# Designing a minibinder against outer membrane protein F

The target is outer membrane protein F from Enterobacteriaceae.

Target sequence: MNKLGDGYGDNAEVWSLAAKYDANNIYAAMMYGETRNMTVLANDHFANKTQNFEAVVQYQFDFGLRPSLGYVYSKGKDLYARNGHKGVDADRVNYIEVGTWYYFNKNMNVYTAYKFNLLDKDDAAITDAATDDQFAVGIVYQF

Starting binder sequence: GKRLVIRPVFRKDDDGNLHIYIFIRDSDGNYLYIYIYYDNDTGDVDVDVYDDDEAEEKESELMPPLSFN

Structure prediction before any mutation:
Amino acid sequence: MNKLGDGYGDNAEVWSLAAKYDANNIYAAMMYGETRNMTVLANDHFANKTQNFEAVVQYQFDFGLRPSLGYVYSKGKDLYARNGHKGVDADRVNYIEVGTWYYFNKNMNVYTAYKFNLLDKDDAAITDAATDDQFAVGIVYQF
Amino acid sequence: GKRLVIRPVFRKDDDGNLHIYIFIRDSDGNYLYIYIYYDNDTGDVDVDVYDDDEAEEKESELMPPLSFN
């Protein structure tokens, strides 16, 4: 039994709630989840905690185009907590992705996307995360 | 059947330097990652190449993908 009388647990916790719809040429999904890691030592209280949200919607046109719009957000909490000192909260990820696949046939598709990085530079300085946008392409060939 | 995926990613940093990440993978489990850096001030080009597990790690370090795609 790993319970403490002071209310702290001794196990890392991860939980999420997700929903998905995949029918009628529509794909939509979203997720919210949290991670926690708590120390059960009597004199040491520190935790890494994240709060995470993702959402995406896509539509498959019969002629082969499949546009996609997505959003990804993650907040880090109690970062750099040390020996009884509270950490700071800062966003780790914050972007919108707009893109599309195009399916030429069963053997070949291409993908292009742009990620608009919405991460505040002040938060990025704390989390050491990039603030630049990204442009991506992809080619899949199956033979 | 066999499958080939080629995925270039482009970014431009605050100093105007260009970063190009080219990920290439196949259905046999081979990974290739080509990193190209263009220094906007000097015009110098640096190229690094990584394979297999190292390439997979490098791809995951870019902006995290949607977890359910």

All structures and binding outcomes here are computed predictions, and none has been tested by experiment.

## The binder's first strand

Q: Binder Gly1 only grazes target Phe143, while binder Phe10 rests against target Phe135 and hydrogen-bonds to it backbone to backbone. What does Gly1Asn + Phe10Asn do?

A: The candidate is a poorer predicted binder, with no reliable bound structure. Asparagine is small and polar, so it probably cannot replace the packing between aromatic rings, though the replacement at position 1 may also contribute.

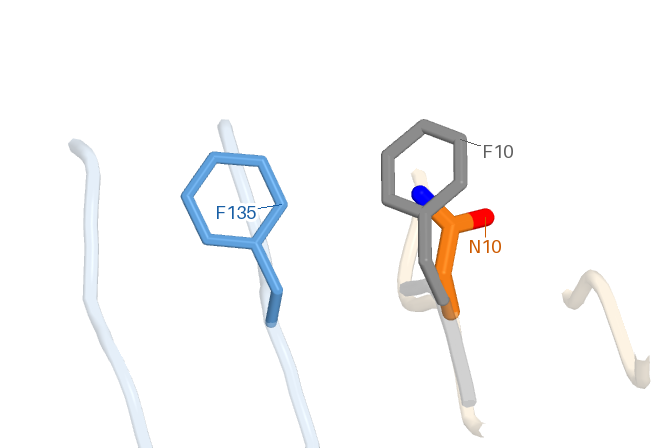
Phe10Asn is shown beside target Phe135, with the old side chain gray, the new one orange and the target blue. Only one of the repeated predictions is pictured each time, with dashes for its possible hydrogen bonds; some don't hold up in repeat predictions, and the text doesn't count them.

Q: Binder Val9 sits against target Gln134 and Ala136, next to the contact between binder Phe10 and target Phe135. How does Val9Tyr + Phe10Thr fare?

A: The pair is predicted to diminish binding, and the binder's placement becomes uncertain. Both new residues suit a β-strand, so fit is the likelier problem: tyrosine may crowd valine's space, while threonine gives up an aromatic surface.

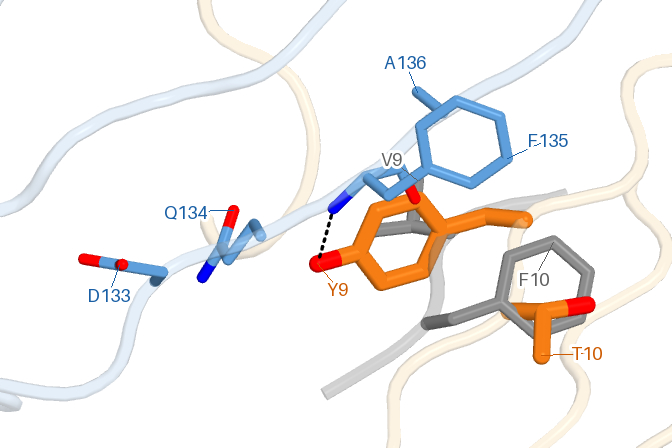
Val9Tyr + Phe10Thr is shown with target Asp133, Gln134, Phe135 and Ala136.

Q: Binder Lys2 lies against target Phe143 and pairs with its backbone, and binder Leu4 pairs with the backbone of target Tyr141. What follows from Lys2Leu + Leu4Tyr?

A: This candidate is expected to be a weaker binder, so the starting sequence remains the best design so far. No dependable model of the complex emerges to show whether the lost charge or the added bulk matters.

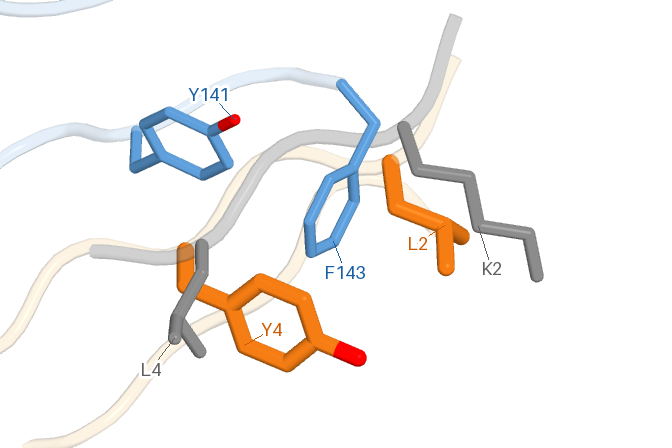
Lys2Leu + Leu4Tyr appears beside target Tyr141 and Phe143.

## The strand and the binder's loops

Q: Binder Arg7 brushes target Val137 and Gly138. In the binder's loops, Asp14 forms a salt bridge with target Lys121 but lies near target Asp132, and Leu62 grazes target Gln134. What is the effect of Arg7Gln + Asp14Gln + Leu62Phe?

A: Together they are predicted to boost binding, and all three are carried forward. Gln7 makes only light contact, Gln14 rests against target Lys121 and Phe62 against target Gln134, while binder Leu66 leaves target Glu54. Relief of repulsion from target Asp132 and the broader surface of Phe62 are both plausible reasons.

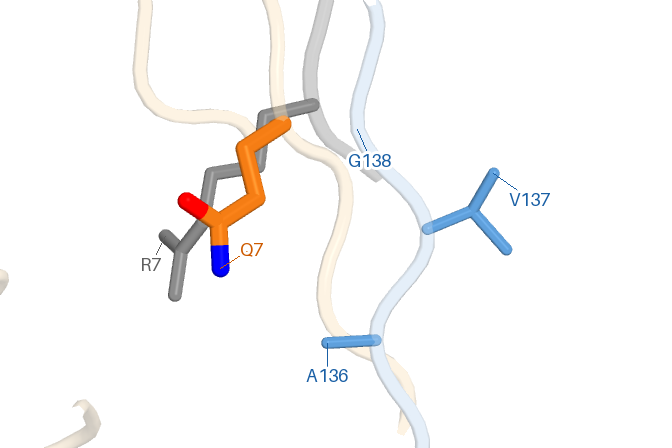
Arg7Gln is shown with target Ala136, Val137 and Gly138.

Q: Binder Arg3 leans on target Val140, binder Arg11 touches target Ala129 and forms a salt bridge with target Asp132, and binder Leu66 has no lasting partner. How does Arg3Ile + Arg11His + Leu66Ile compare?

A: It is a poorer predicted binder and cannot be placed with confidence. Histidine is shorter than arginine and mostly uncharged, so loss of the salt bridge is one possible cause.

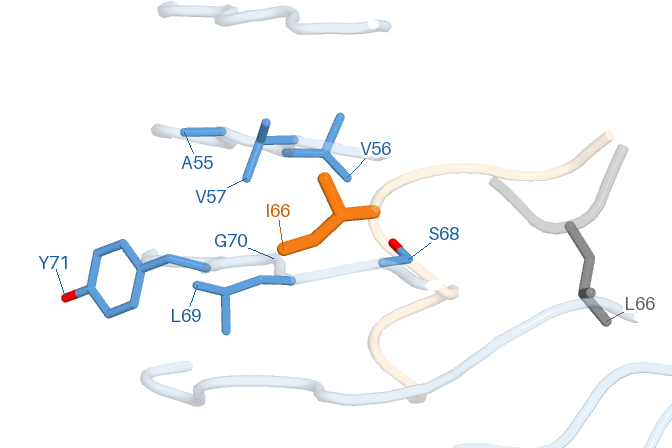
Leu66Ile, with the variant laid onto the earlier design's pose, is shown near target Val56, Ser68 and Gly70.

Q: With binder Phe10 against target Phe135 and binder Leu66 lacking a regular contact, what does Phe10Trp + Leu66Glu do?

A: It is predicted to destabilize the complex greatly, leaving no trustworthy bound arrangement. Tryptophan may be too large for the site, or glutamate may be repelled by nearby target Glu54. The two effects cannot be separated here.

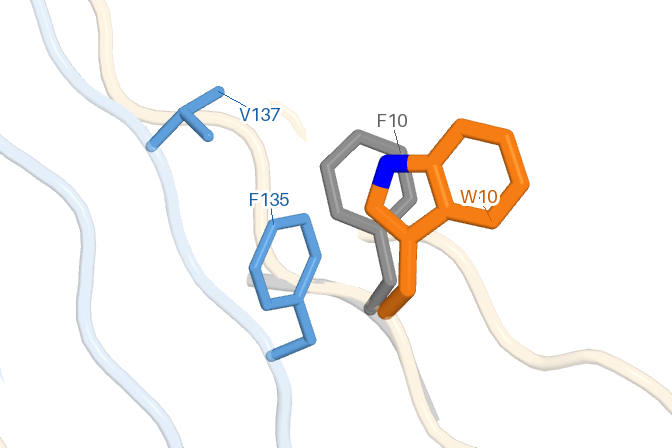
Phe10Trp appears with target Phe135 and Val137.

Q: Binder Pro8, within the strand, lies against target Val137 and hydrogen-bonds to its backbone. What happens with Pro8Val alone?

A: The candidate is a better predicted binder, and Val8 is kept. Its contacts match those of proline, and binder Phe62 even loosens from target Gln134, so contacts alone do not explain the gain. Backbone chemistry probably does: valine favors β-strands and has the amide hydrogen that proline lacks.

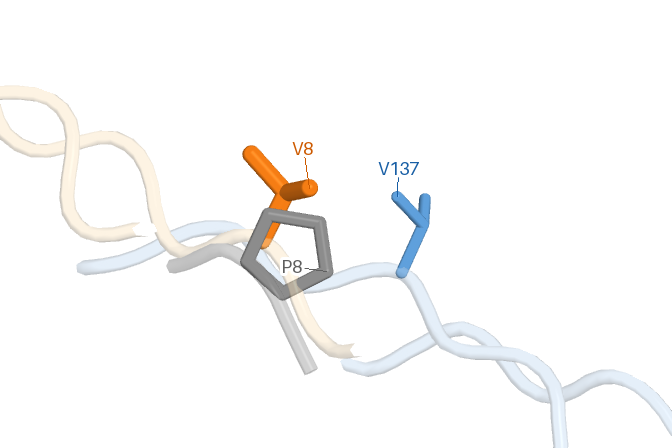
Pro8Val is shown against target Val137.

Q: Binder Val8 now pairs with target Val137, and binder Phe62 only skims target Gln134. What comes of Val8Pro + Phe62Leu, which restores both starting residues?

A: The result is expected to be a much weaker binder. Both positions keep their contacts, while binder Phe68 moves from target Trp101 to target Ala29, Met30 and Met31. Proline probably strains the strand again, and the size of the drop suggests that Phe62 matters too.

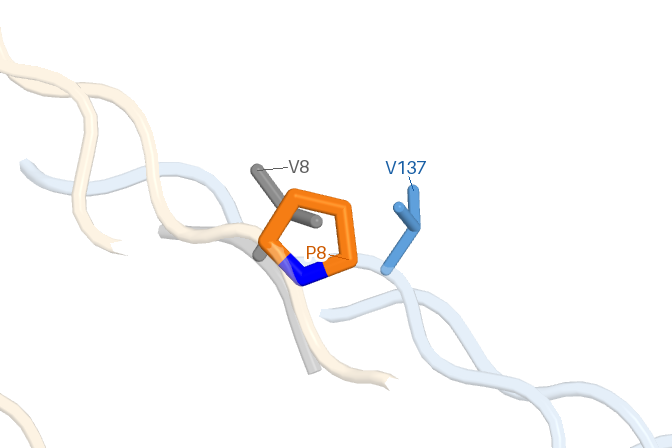
Val8Pro is shown against target Val137.

Q: Binder Leu4 meets target Tyr141 through the backbone, and binder loop residue Pro64 has no consistent contact. Does Leu4Phe + Pro64Arg change the prediction?

A: Predicted binding is about the same, and neither replacement is kept. Phe4 preserves the pairing, Arg64 finds no partner, and binder Phe68 slips off target Trp101. Position 4 may tolerate this swap because it works mainly through its backbone.

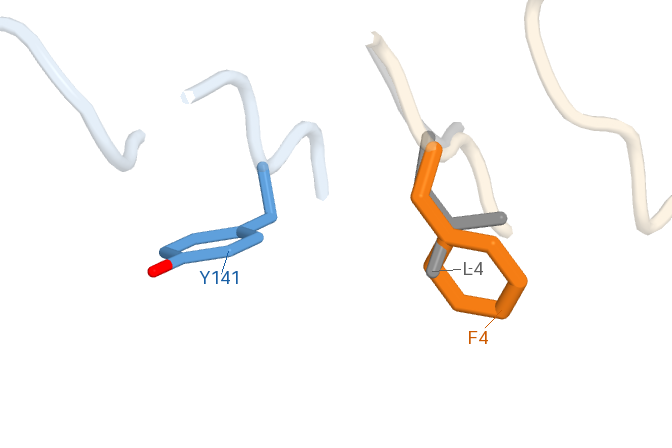
Leu4Phe appears beside target Tyr141.

Q: Binder Arg3 and Val9 rest on target Val140 and Gln134 respectively, and binder Ile6 pairs with the backbone of target Ile139. How does Arg3Leu + Ile6Trp + Val9Gln fare?

A: The set is predicted to diminish binding sharply, and no reliable complex is found. Removing two β-branched residues, isoleucine and valine, may weaken the strand, but no single replacement can be blamed.

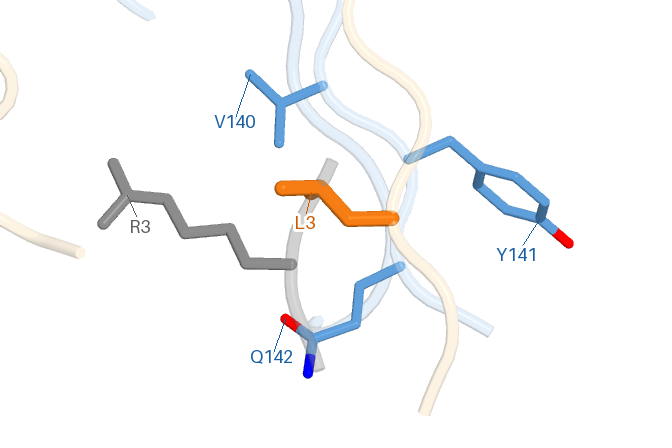
Arg3Leu is shown with target Val140, Tyr141 and Gln142.

## The C-terminal tail and the strand's ends

Q: Leu66, in the binder's tail, holds no persistent contact with the target. What does Leu66Arg do by itself?

A: Predicted binding is essentially unchanged, so leucine stays. Arginine is just as unengaged, which suggests that this side chain matters little as the tail now lies.

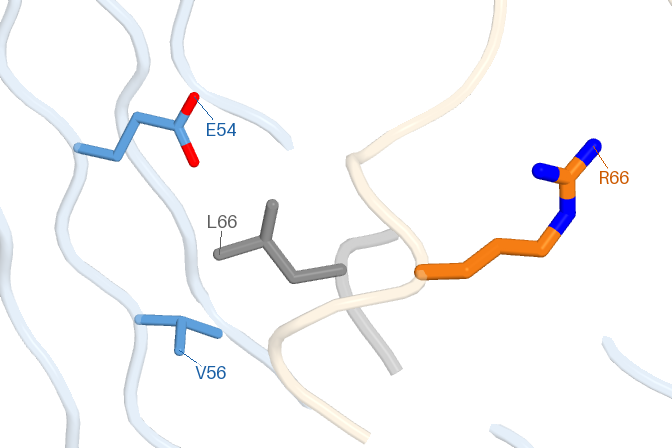
Leu66Arg is shown with target Glu54 and Val56.

Q: Binder Leu4 pairs with target Tyr141, binder Arg11 forms its salt bridge with target Asp132, and binder Phe68 nestles against target Trp101 and Val140. What about Leu4Met + Arg11Tyr + Phe68Tyr?

A: This combination is predicted to destabilize the complex. Met4 keeps the pairing, Tyr11 lies on target Asp132 and Gln134 without a salt bridge, and Tyr68 only brushes target Trp101 and Tyr103. The lost charge pair and looser tail packing may both contribute.

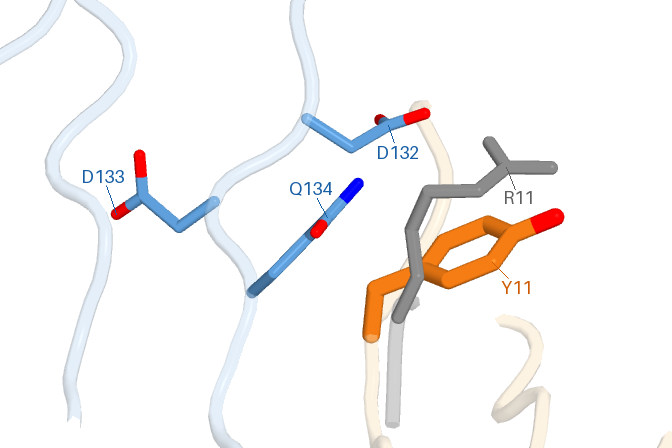
Arg11Tyr appears with target Asp132, Asp133 and Gln134.

Q: Arg11Ser + Leu66Ala shortens both the binder's partner for target Asp132 and an unengaged tail residue. What is the outcome?

A: The candidate is a comparable predicted binder and is not adopted. Ser11 barely reaches the target and binder Phe68 leaves target Trp101, but binder Arg3 and Phe62 gain contact with target Gln142 and Gln134 respectively. The salt bridge thus seems dispensable, so its loss alone is unlikely to explain the previous candidate.

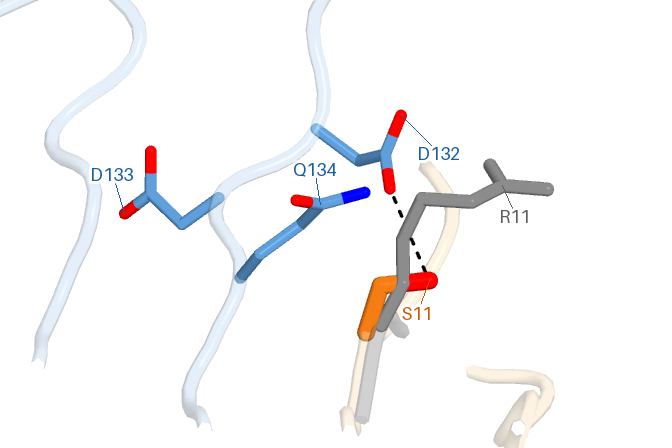
Arg11Ser appears with target Asp132, Asp133 and Gln134.

Q: Binder Met63 lightly touches target Tyr95 and Lys115, and binder Leu66 still lacks a partner. What does Met63Pro + Leu66Arg do?

A: The pair is predicted to stabilize the complex and gives the new best design so far. Pro63 only grazes target Glu97 and Lys115, but binder Arg66 settles on target Tyr27. Binder Pro65, Phe62 and Arg3 also gain packing against target Tyr111, Gln134 and Gln142 respectively. Since Leu66Arg alone changes little, proline probably stiffens the tail into a shape that lets its neighbors engage.

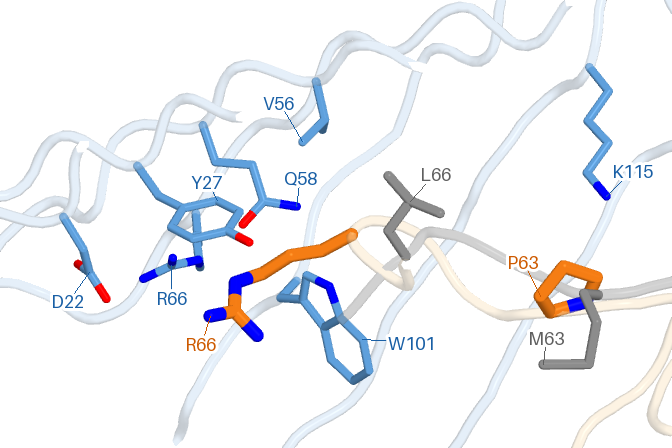
Met63Pro + Leu66Arg is shown with target residues including Tyr27, Gln58, Trp101 and Lys115.

## Packing along the tail and strand

Q: Binder Phe62 rests on target Gln134, and binder Arg66 on target Tyr27. How does Phe62Val + Arg66Gln compare?

A: It is expected to be a weaker binder. The binder shifts, Val62 loses contact, and Gln66 hydrogen-bonds to target Tyr95 and touches target Lys115. Binder Phe68 reaches target Tyr111 and Ala113, while binder Pro64 and Pro65 come away from that tyrosine. The new contacts apparently do not repay those lost.

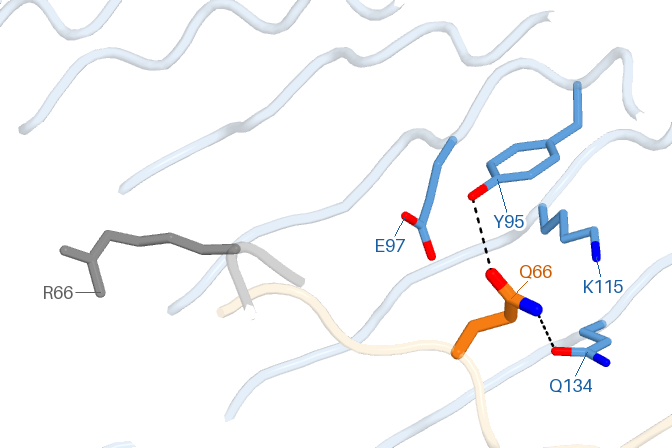
Arg66Gln, with the old binder laid onto the new pose, is shown near target Tyr95, Glu97, Lys115 and Gln134.

Q: Binder Leu4 pairs with target Tyr141, binder helix residue Glu61 grazes target Lys115, and binder Phe68 now skims target Tyr27. What follows from Leu4Tyr + Glu61Phe + Phe68Ile?

A: The candidate is a far poorer predicted binder. Tyr4 adds packing against target Phe143 and Phe61 against target Gln134, but Ile68 has no partner and the binder shifts. Binder Pro64 and Pro65 again leave target Tyr111, suggesting that the seating of the tail outweighs the added aromatic contacts.

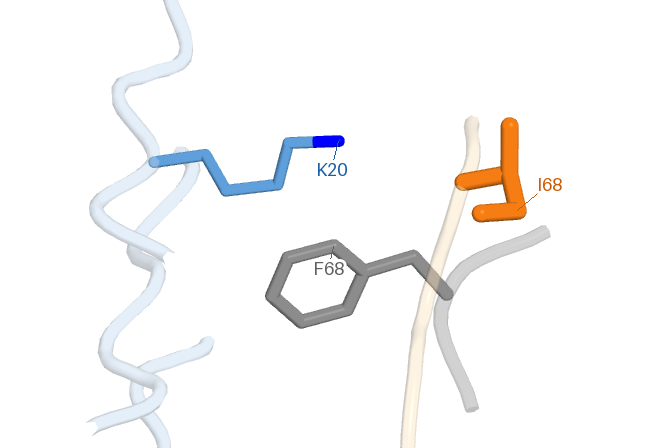
Phe68Ile, with the old binder laid onto the new pose, is shown near target Lys20.

Q: In the binder's strand, Val5 touches target Val140 and Val9 touches target Gln134. What is the effect of Val5Phe + Val9Ile?

A: The pair is predicted to boost binding, and both are kept. Phe5 spans target Val140 and Tyr111, and Ile9 stays on target Gln134. Binder Pro65 and Arg66 gain backbone hydrogen bonds to target Trp101, and binder Phe68 meets target Tyr103, although binder Val8 loses its packing against target Val137. The larger hydrophobic side chains may fill space and help seat the tail, but neither is tested alone.

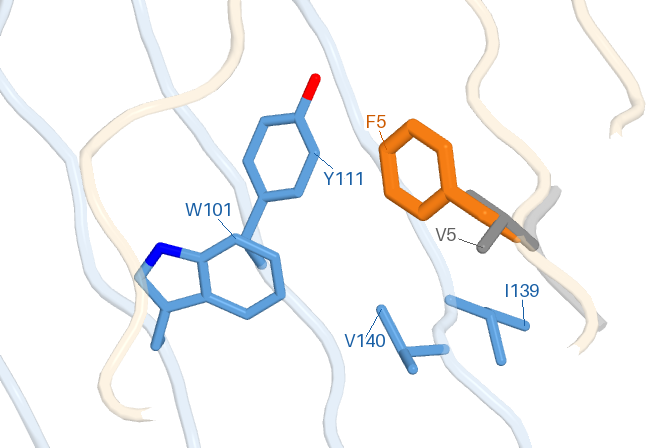
Val5Phe is shown with target Trp101, Tyr111, Ile139 and Val140.

## The whole interface

That last candidate is the best overall and a far better predicted binder than the start. It carries Val5Phe + Arg7Gln + Pro8Val + Val9Ile + Asp14Gln + Leu62Phe + Met63Pro + Leu66Arg.

Final binder sequence: GKRLFIQVIFRKDQDGNLHIYIFIRDSDGNYLYIYIYYDNDTGDVDVDVYDDDEAEEKESEFPPPRSFN

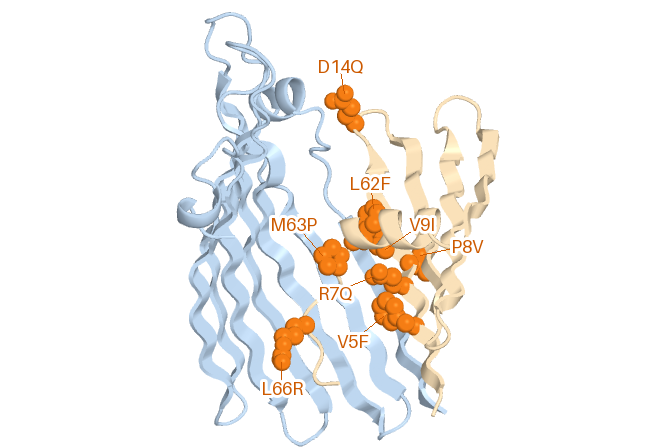
The final complex is shown with the target pale blue, the binder pale orange and side chains that differ from the start as orange spheres.

The predictions favor a binder strand whose positions 2, 4, 6, 8 and 10 pair with the backbone of target Phe143, Tyr141, Ile139, Val137 and Phe135. Valine over proline at binder position 8 is the clearest preference. Combined replacements also support phenylalanine at 5 and 10, β-branched hydrophobic residues at 6 and 9, and neutral glutamine at 7 and 14, with Gln7 hydrogen-bonding to target Tyr111 in the final model. Binder Arg11 complements target Asp132 but appears replaceable.

In the binder's tail, they favor Phe62 against target Gln134, a stiff run of prolines at 63 to 65 that reaches target Tyr111, a long arginine at 66 against target Tyr27, and Phe68 against target Tyr103. They disfavor proline within the paired strand and, on the less certain evidence of combined replacements, exchanging binder Phe10, placing large polar residues at position 9, or pulling the tail's prolines off target Tyr111.